# Substitutions in a minibinder against a bacterial phosphatase

The target was bacterial 2-hydroxy-3-keto-5-methylthiopentenyl-1-phosphate phosphatase.

Target sequence: MKRIVFCDFDGTITQTETFVAMLKHFTPVLAERLLPEIYAKRLTLREGVRRFIQSIPSVRYSEIIEFTRTQPIRPGLLELLDLLDAEAIPFVVISGGLKGMVESVLNPLHDRIHAIHAMEVDTRGTFLQVHSAYESGTELVAKAQIMANYEADQTIAIGDSITDLNMALAASIVFARSPLTRYLEERNQPYIPWNDFFEVRDYLRNHILSRPLEQSLRSH

Starting binder sequence: MTKDEEILEAFIKKMEKLLKKNPTKDEVLYVFFHYGRKLAKAPEEIRKEFKKLMEKFFKKFKKQQ

In silico complex, binder last:
């Protein structure tokens, strides 16, 4: 059986919503005006994120990268990766944020991550530009579409927010934090709640990947 | 229809769709554990019906193996 884990970055790997924190730090006036419009669905994520990023001078991109390096990682990620490596399960990161931000945090783990999908940044103009090969509808990064391009018998999604909903609805097994849990409950969809990656690792080991207990229960 | 009855209907719909996709045992138990938690404090009548449904769907799953 081929399994793949698809993991969100902001608010999932990082303890906080790192992309939102960056927007508030570098574009505070615009964030105050536009974030409520996005949360209220009066402005799409696609359009809102593009407006934020294109307002930032390209010379400030290195500051964004350095800001991101200070963001804390949720405990247990290494231990989860150890289990996944032992089981030959690829770990794929899918983020609605900037690829440079994701890579700056995950650089020490580069060899442990099968792929990172995020928005590409073009710094050649006066202001930052963003693009994604998977831009679709209201999203700059269509996580469900990216996941669908992988061949797997079982997909495992790990997420925390509305941007993870379509991926979660398409995945075989879902680990969800609030507010993603609320969106799934509204739809009566199953998920496993989680607080850190030790809990994800333990659930996978004990309930998905374990075979010794199953063999002992199959007595003749 | 009560909230617990809506949860039972969602469980039935989810299992019917899941079984058409040739699921693993782990995927079946994943769905069972989720709805079991949601119905843990439901009235006894609902909990008995849920147990009957789990037994029905598990037998159906085993026949497909």
């Amino acid at each position: 059986m081929k399994r793949i884990v698809f993991c969100d970055f902001d608010g999932t790997i990082t303890q906080t919503e790192t992309f939102v924190a960056m927007l508030k730090h570098f574009t505070p006036v615009l964030a105050e005006r536009l974030l409520p419009e996005i949360y209220a669905k009066r402005l799409t994520l696609r359009e809102g994120v593009r407006r934020f990023i294109q307002s930032i001078p390209s010379v400030r991109y290195s500051e964004i990268i350095e800001f991101t390096r200070t963001q804390p990682i949720r405990p247990g990620l290494l231990e989860l990766l150890d289990l996944l490596d032992a089981e030959a399960i690829p770990f794929v990161v899918i983020s609605g944020g900037l690829k440079g931000m994701v890579e700056s945090v995950l650089n020490p783990l580069h060899d442990r991550i099968h792929a990172i999908h995020a928005m590409e940044v073009d710094t050649r103009g006066t202001f930052l530009q963003v693009h994604s090969a998977y831009e679709s509808g209201t999203e700059l990064v269509a996580k469900a579409q990216i996941m669908a391009n992988y061949e797997a018998d079982q997909t495992i999604a790990i997420g925390d927010s509305i941007t993870d909903l379509n991926m979660a609805l398409a995945a075989s097994i879902v680990f969800a934090r609030s507010p993603l849990t609320r969106y799934l409950e509204e739809r009566n969809q199953p998920y496993i709640p989680w607080n850190d990656f030790f809990e994800v690792r333990d659930y996978l080991r004990n309930h998905i990947l374990s075979r010794p207990l199953e063999q002992s229960l199959r007595s003749h | 229809m009560t909230k617990d009855e809506e949860i039972l209907e969602a469980f039935i719909k989810k299992m019917e769709k899941l079984l058409k996709k040739n699921p693993t045992k782990d995927e079946v138990l994943y769905v069972f554990f989720h709805y079991g938690r949601k119905l843990a404090k439901a009235p006894e009548e609902i909990r008995k019906e849920f147990k009957k449904l789990m037994e029905k769907f598990f037998k159906k799953f085993k026949k497909q193996q």

All structures and outcomes were computed rather than measured, with each effect judged by comparing predicted interfaces.

## 1. A10Q

A10Q, in the binder's first helix, ranked far worse than the starting design, which remained the incumbent. Alanine had rested against target N188, whereas the glutamine variant could not be placed on the target with confidence. A long, polar side chain may have been a poor match for this small packing contact.

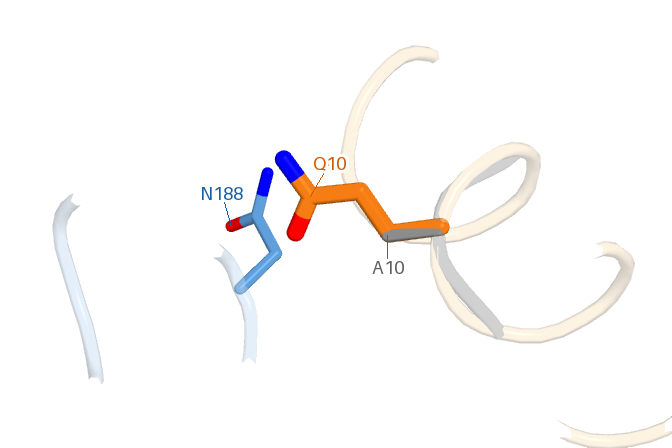
A10Q overlaid on the earlier design's pose beside target N188, with the old side chain in gray, the new one in orange and the target residue in blue. Here and below, any dashes link polar atoms that lie close in one sampled model; the text counts only contacts that most of the models share.

## 2. D26L

In the second helix, D26L was expected to hurt greatly and was set aside. Aspartate had formed a salt bridge with target R3 and packed against target I208. With leucine, no reliable binding arrangement emerged. Leucine is similarly branched but uncharged, so the loss of the ion pair was a plausible cause.

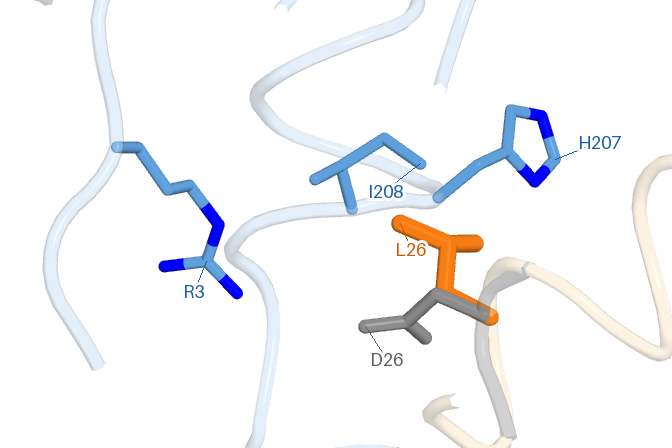
D26L overlaid on the earlier design's pose, with target R3, H207 and I208.

## 3. A10I

A10I ranked better and became the incumbent. Like alanine, isoleucine lay against target N188, but its larger hydrocarbon surface probably filled the space more fully.

Other contacts changed too. Binder K14 left target P190 to pack against N188 and hydrogen-bond to its backbone, while binder Y35 lost its own bond to that backbone. Binder F33 gained packing against target Y203. Some of the benefit may therefore have arisen away from the substituted residue.

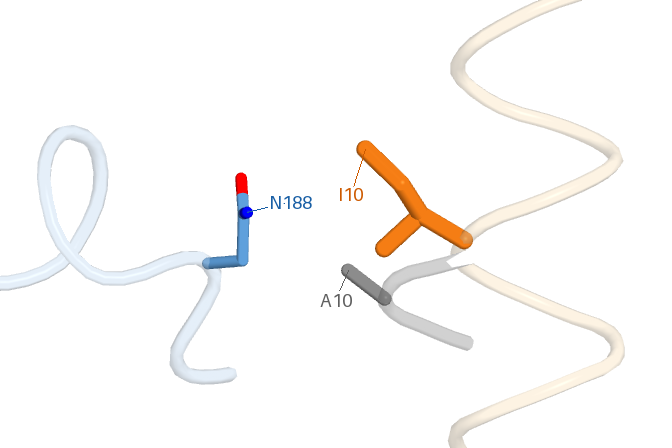
A10I beside target N188.

## 4. D26Q

The D26Q variant ranked far below the incumbent, so aspartate stayed. In the incumbent, D26 hydrogen-bonded to target Q154 in addition to its contacts with R3 and I208. Glutamine left the binder's position uncertain. Its amide can form hydrogen bonds, but it is longer than aspartate and neutral, which suggested that polarity alone was insufficient here.

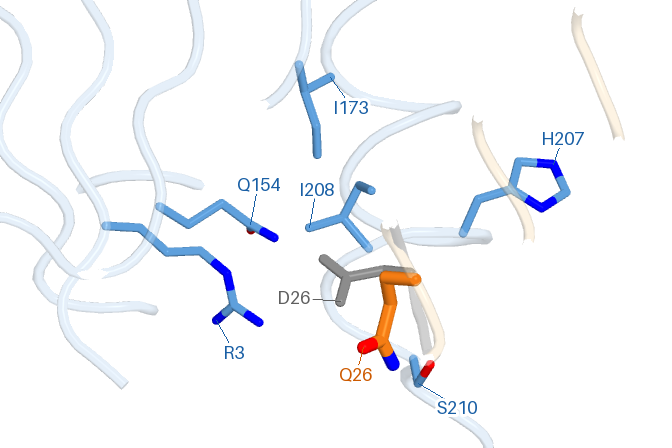
D26Q among target R3, Q154, I173, H207, I208 and S210.

## 5. E27T

E27T, at the next position along the second helix, ranked far worse and was discarded. Glutamate had hydrogen-bonded to Q154 on a target strand, and the threonine variant gave no dependable model of the complex. Threonine's short side chain probably could not span the gap, and its branching near the backbone is also less favorable in a helix.

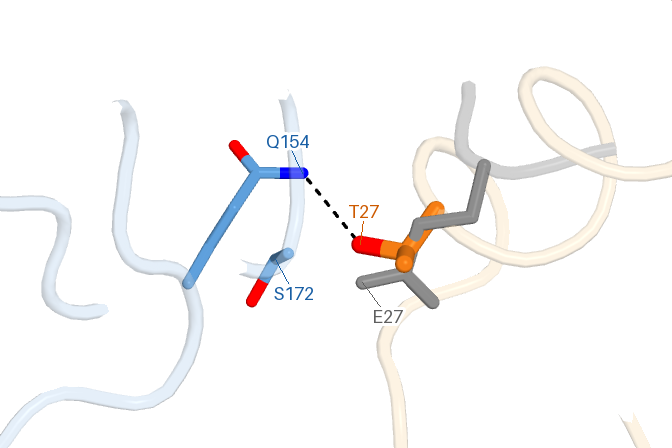
E27T with target Q154 and S172.

## 6. F33S

F33S, also in the second helix, was expected to hurt, and the incumbent stood. The phenylalanine ring had lain against Y203 and H207 on a target helix. Serine only grazed Y203, and binder K14 also lost its packing against target N188. Removing a broad ring without supplying another substantial contact probably accounted for the decline.

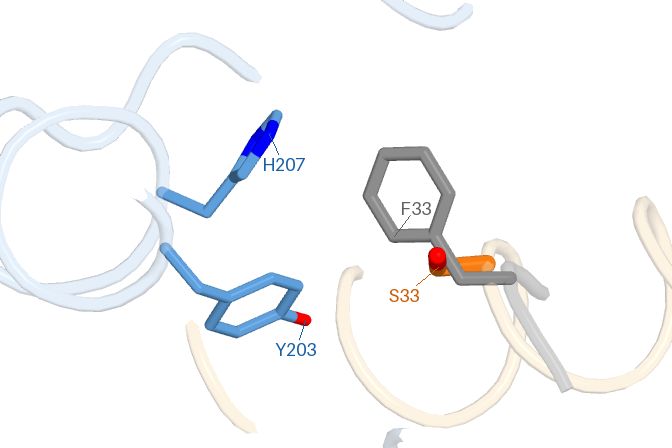
F33S facing target Y203 and H207.

## 7. Y35Q

With Y35Q in the second helix, the design ranked far worse, and tyrosine was retained. Y35 had made only glancing contact with target N188 in the incumbent, yet the variant had no convincing placement on the target. That contact did not explain so large an effect, although the ring may have supported the binder's own fold.

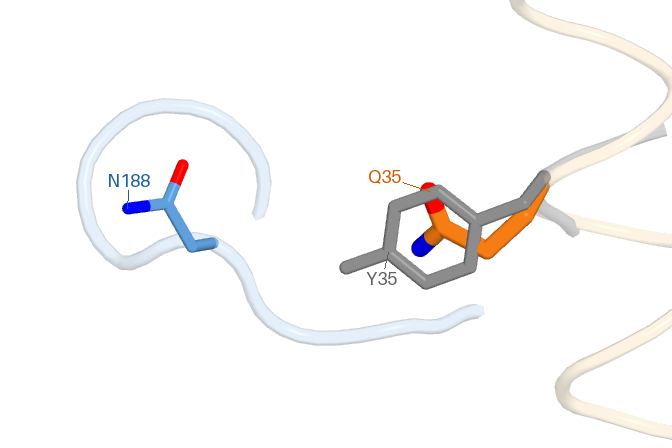
Y35Q overlaid on the earlier design's pose, near target N188.

## 8. K38I

K38I, farther along the second helix, ranked worse and was not kept. Lysine had formed a salt bridge with E185 on a target helix, whereas isoleucine found no consistent partner. Binder K14 also gave up its packing and backbone hydrogen bond at target N188 and returned to P190. The acidic E185 appeared to suit a long, positive side chain better than a short hydrocarbon.

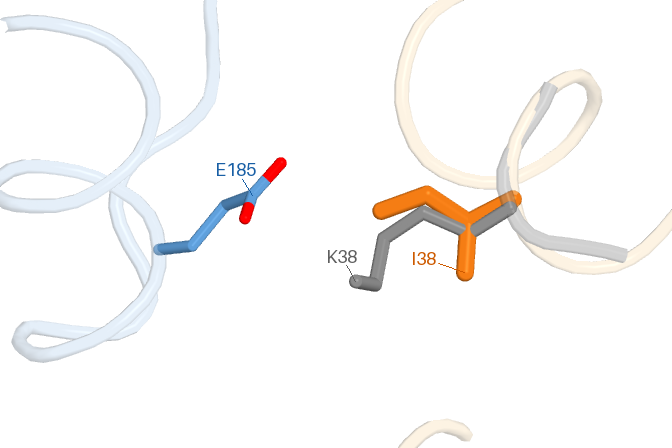
K38I opposite target E185.

## 9. F33N

The substitution F33N was expected to hurt severely, leaving the incumbent unchanged. Phenylalanine had covered target Y203 and H207, but with asparagine the complex could not be modelled confidently. Like serine, asparagine probably offered too little reach and surface to engage these rings. The contacts did not show why it fared worse than serine.

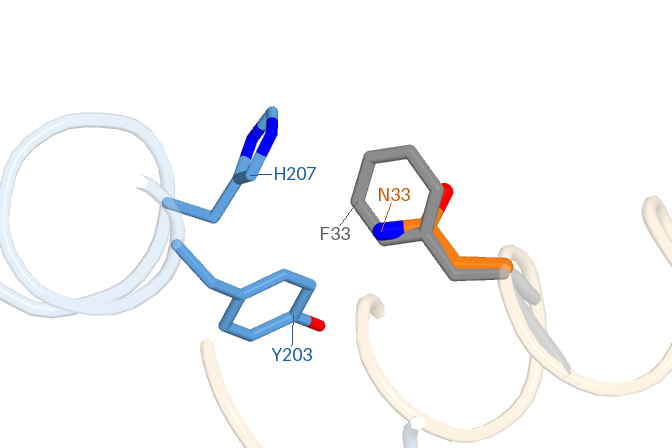
F33N overlaid on the earlier design's pose, with target Y203 and H207.

## 10. R37A

R37A ranked below the incumbent and was dropped. From the second helix, arginine had hydrogen-bonded to the backbone of target Y191 and leaned against P193. Alanine made no lasting target contact, and binder K14 lost its hydrogen bond to the backbone of target N188. A methyl group cannot donate a hydrogen bond and was presumably too short to pack against this loop.

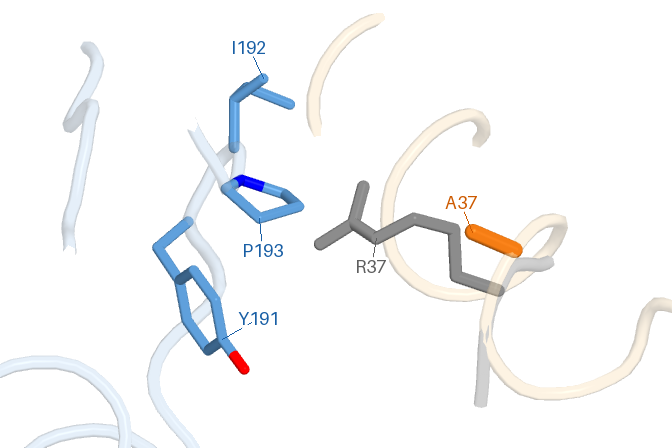
R37A alongside target Y191, I192 and P193.

## 11. I10S

The I10S variant ranked far worse, so isoleucine was carried forward. I10 had packed against target N188, while serine left the binding geometry unresolved. Size alone was an unlikely explanation, because the similarly small alanine had supported an interface. Together with A10Q, this result suggested a preference for nonpolar side chains at position 10, even though the target partner was polar.

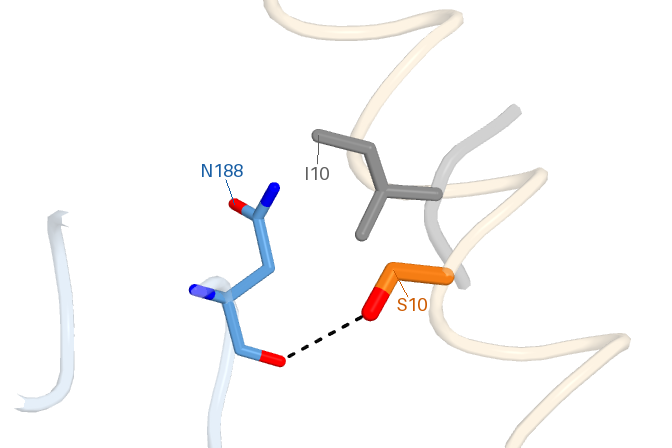
I10S beside target N188.

## 12. D26L

D26L, now made in the design carrying I10, again ranked far worse and was rejected. Aspartate had engaged target R3, Q154 and I208, and the leucine variant yielded no trustworthy placement. Leucine might suit the hydrophobic I208, but it could supply neither the salt bridge to R3 nor the hydrogen bond to Q154. The gain at position 10 had not made D26 dispensable.

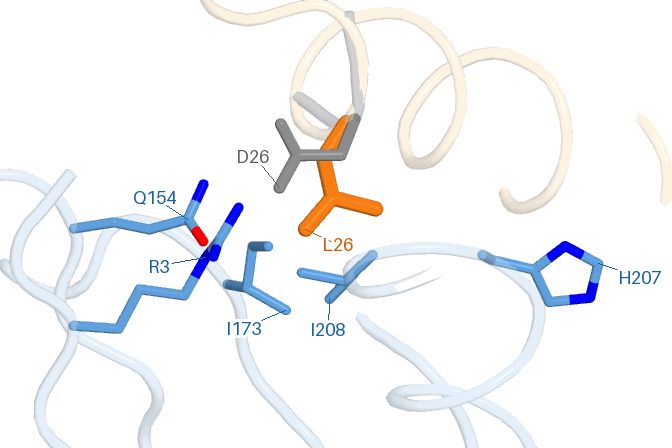
D26L overlaid on the earlier design's pose, with target R3, Q154, I173, H207 and I208.

## 13. E27D

E27D was expected to hurt greatly, and glutamate remained. E27 had hydrogen-bonded to target Q154, but the aspartate variant could not be positioned reliably. This substitution preserved the negative charge and removed just one methylene group. Since both aspartate and threonine fared badly, reach seemed to be a central requirement at position 27.

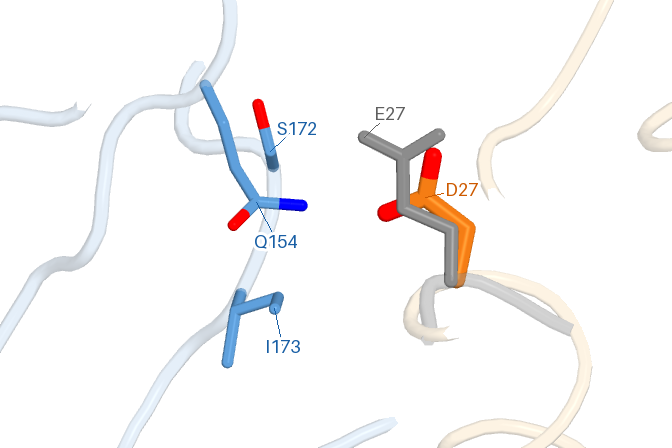
E27D overlaid on the earlier design's pose, with target Q154, S172 and I173.

## 14. F33R

F33R ranked better and joined A10I in the incumbent. Arginine preserved phenylalanine's packing against target Y203 and H207 and added hydrogen bonds to both. Binder K14 also gained a hydrogen bond to target Q189.

Tyrosine and histidine combine flat rings with polar atoms. Arginine, with a long chain ending in a planar hydrogen-bond donor, could complement both features. This probably explained why it helped where the short polar residues serine and asparagine had hurt.

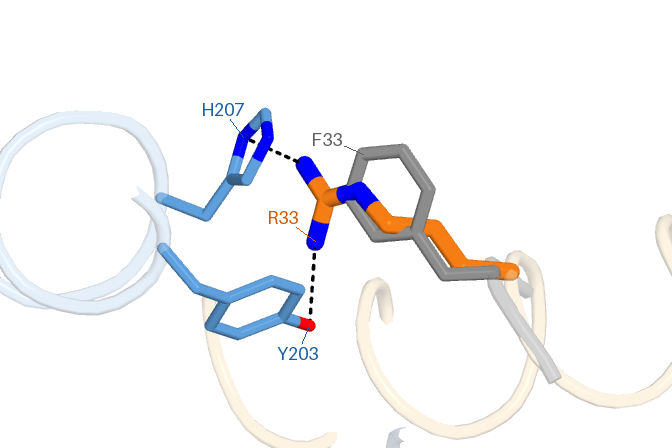
F33R facing target Y203 and H207.

## 15. H34W

With H34W in the second helix, the design ranked far better and became the incumbent. Histidine had packed against target P190 and Y191 and hydrogen-bonded to the Y191 backbone. Tryptophan gave up that bond but spread across target N188, Q189, P190 and Y191.

The binder also shifted on the target. Binder E27 gained packing against target Q154 and I173, as did binder Y35 against target N188. In exchange, the hydrogen bonds from binder K14 to target Q189 and from binder D26 to target Q154 disappeared, along with the packing of binder R33 against target Y203. Broader coverage of the loop by the indole ring, together with the new fit, apparently outweighed these losses.

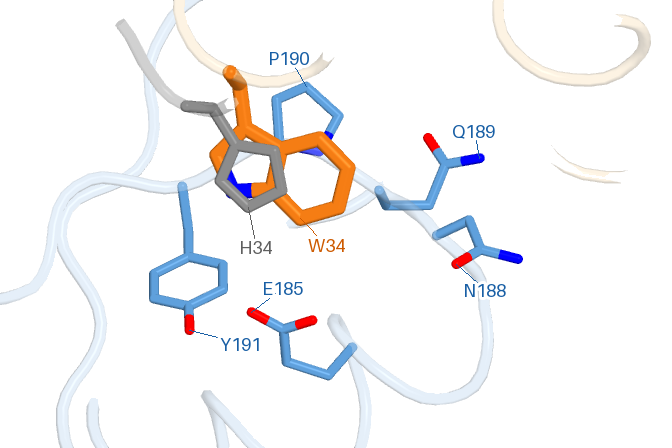
H34W with target E185, N188, Q189, P190 and Y191.

## 16. R33S

R33S ranked about level with the incumbent, which was retained. Arginine had still hydrogen-bonded to target Y203, whereas serine had no persistent contact with the target. Serine had been costly when it replaced phenylalanine here, but the shift accompanying H34W had already removed this position's packing against Y203. Position 33 may thus have had less to lose once W34 was present.

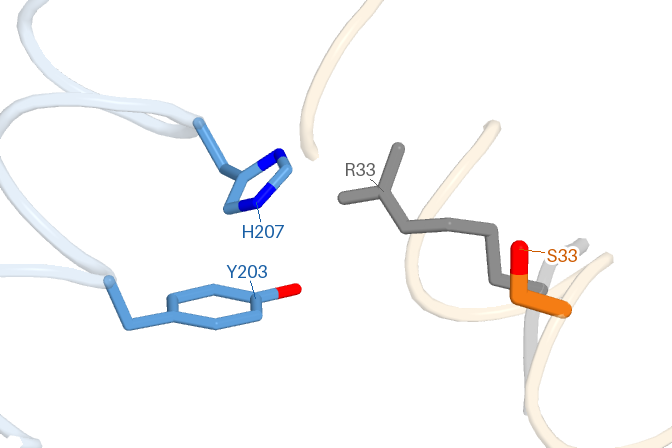
R33S facing target Y203 and H207.

## 17. Y30M

Y30M, in the second helix, ranked far worse and was not adopted. Tyrosine had packed against target I173, P190, Y191 and I192 while hydrogen-bonding to the backbones of V174 and P190. Methionine kept only the packing against P190. The binder shifted, and its K14, E27 and Y35 lost their packing against target P190, Q154 and N188, respectively. A rigid ring tipped with a hydroxyl probably anchored the interface in a way that flexible methionine could not, although this variant did not separate the roles of ring and hydroxyl.

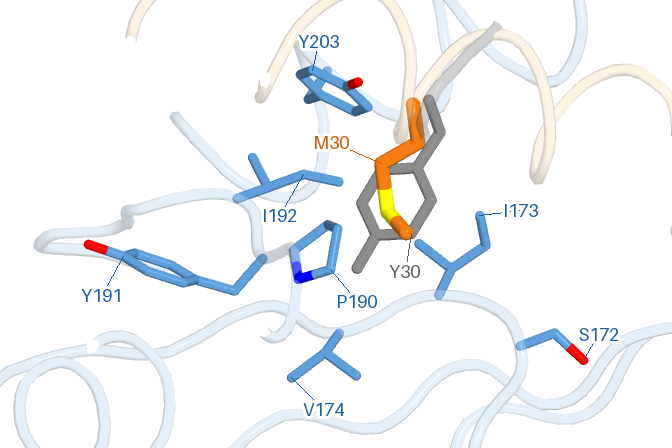
Y30M among target S172, I173, V174, P190, Y191, I192 and Y203.

## The resulting design

The best design carried A10I/F33R/H34W. It ranked far better than the start, and its interface was predicted with confidence.

Final binder sequence: MTKDEEILEIFIKKMEKLLKKNPTKDEVLYVFRWYGRKLAKAPEEIRKEFKKLMEKFFKKFKKQQ

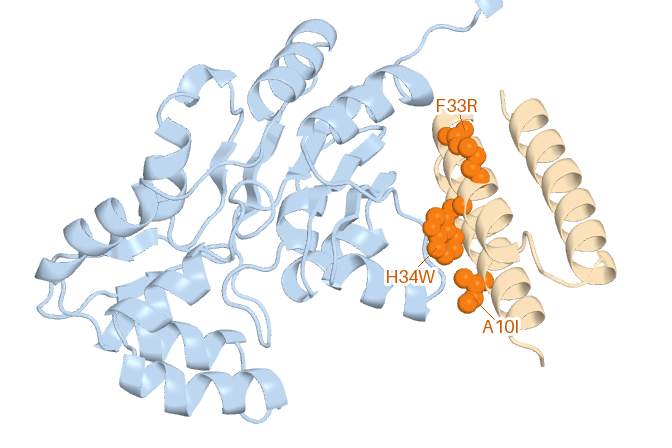
The whole final complex, with the target in pale blue, the binder in pale orange and the A10I/F33R/H34W side chains as orange spheres.

## What the target wants from a binder

The predictions favored large aromatic side chains against the target loop from N188 to I192. Binder Y30 combined packing with backbone hydrogen bonds, and W34 covered much of the loop. Beside target N188, the preferred binder residues were a nonpolar isoleucine at position 10 and tyrosine at 35.

Around this center, the predictions favored charged side chains of suitable length: aspartate at binder position 26 near target R3 and I208, glutamate at 27 to reach target Q154, arginine at 37 for the target Y191 backbone, and lysine at 38 opposite target E185. These preferences were tested before H34W, and the D26 salt bridge and R37 contacts were not evident in the final model. Arginine at 33 suited target Y203 and H207, although serine ranked similarly once W34 was in place.

The substitutions to avoid were polar residues at 10, neutral ones at 26, shorter ones at 27, and those removing the ring at 30 or 35 or the long, basic side chain at 37 or 38. Short polar residues at 33 were disfavored while histidine occupied position 34.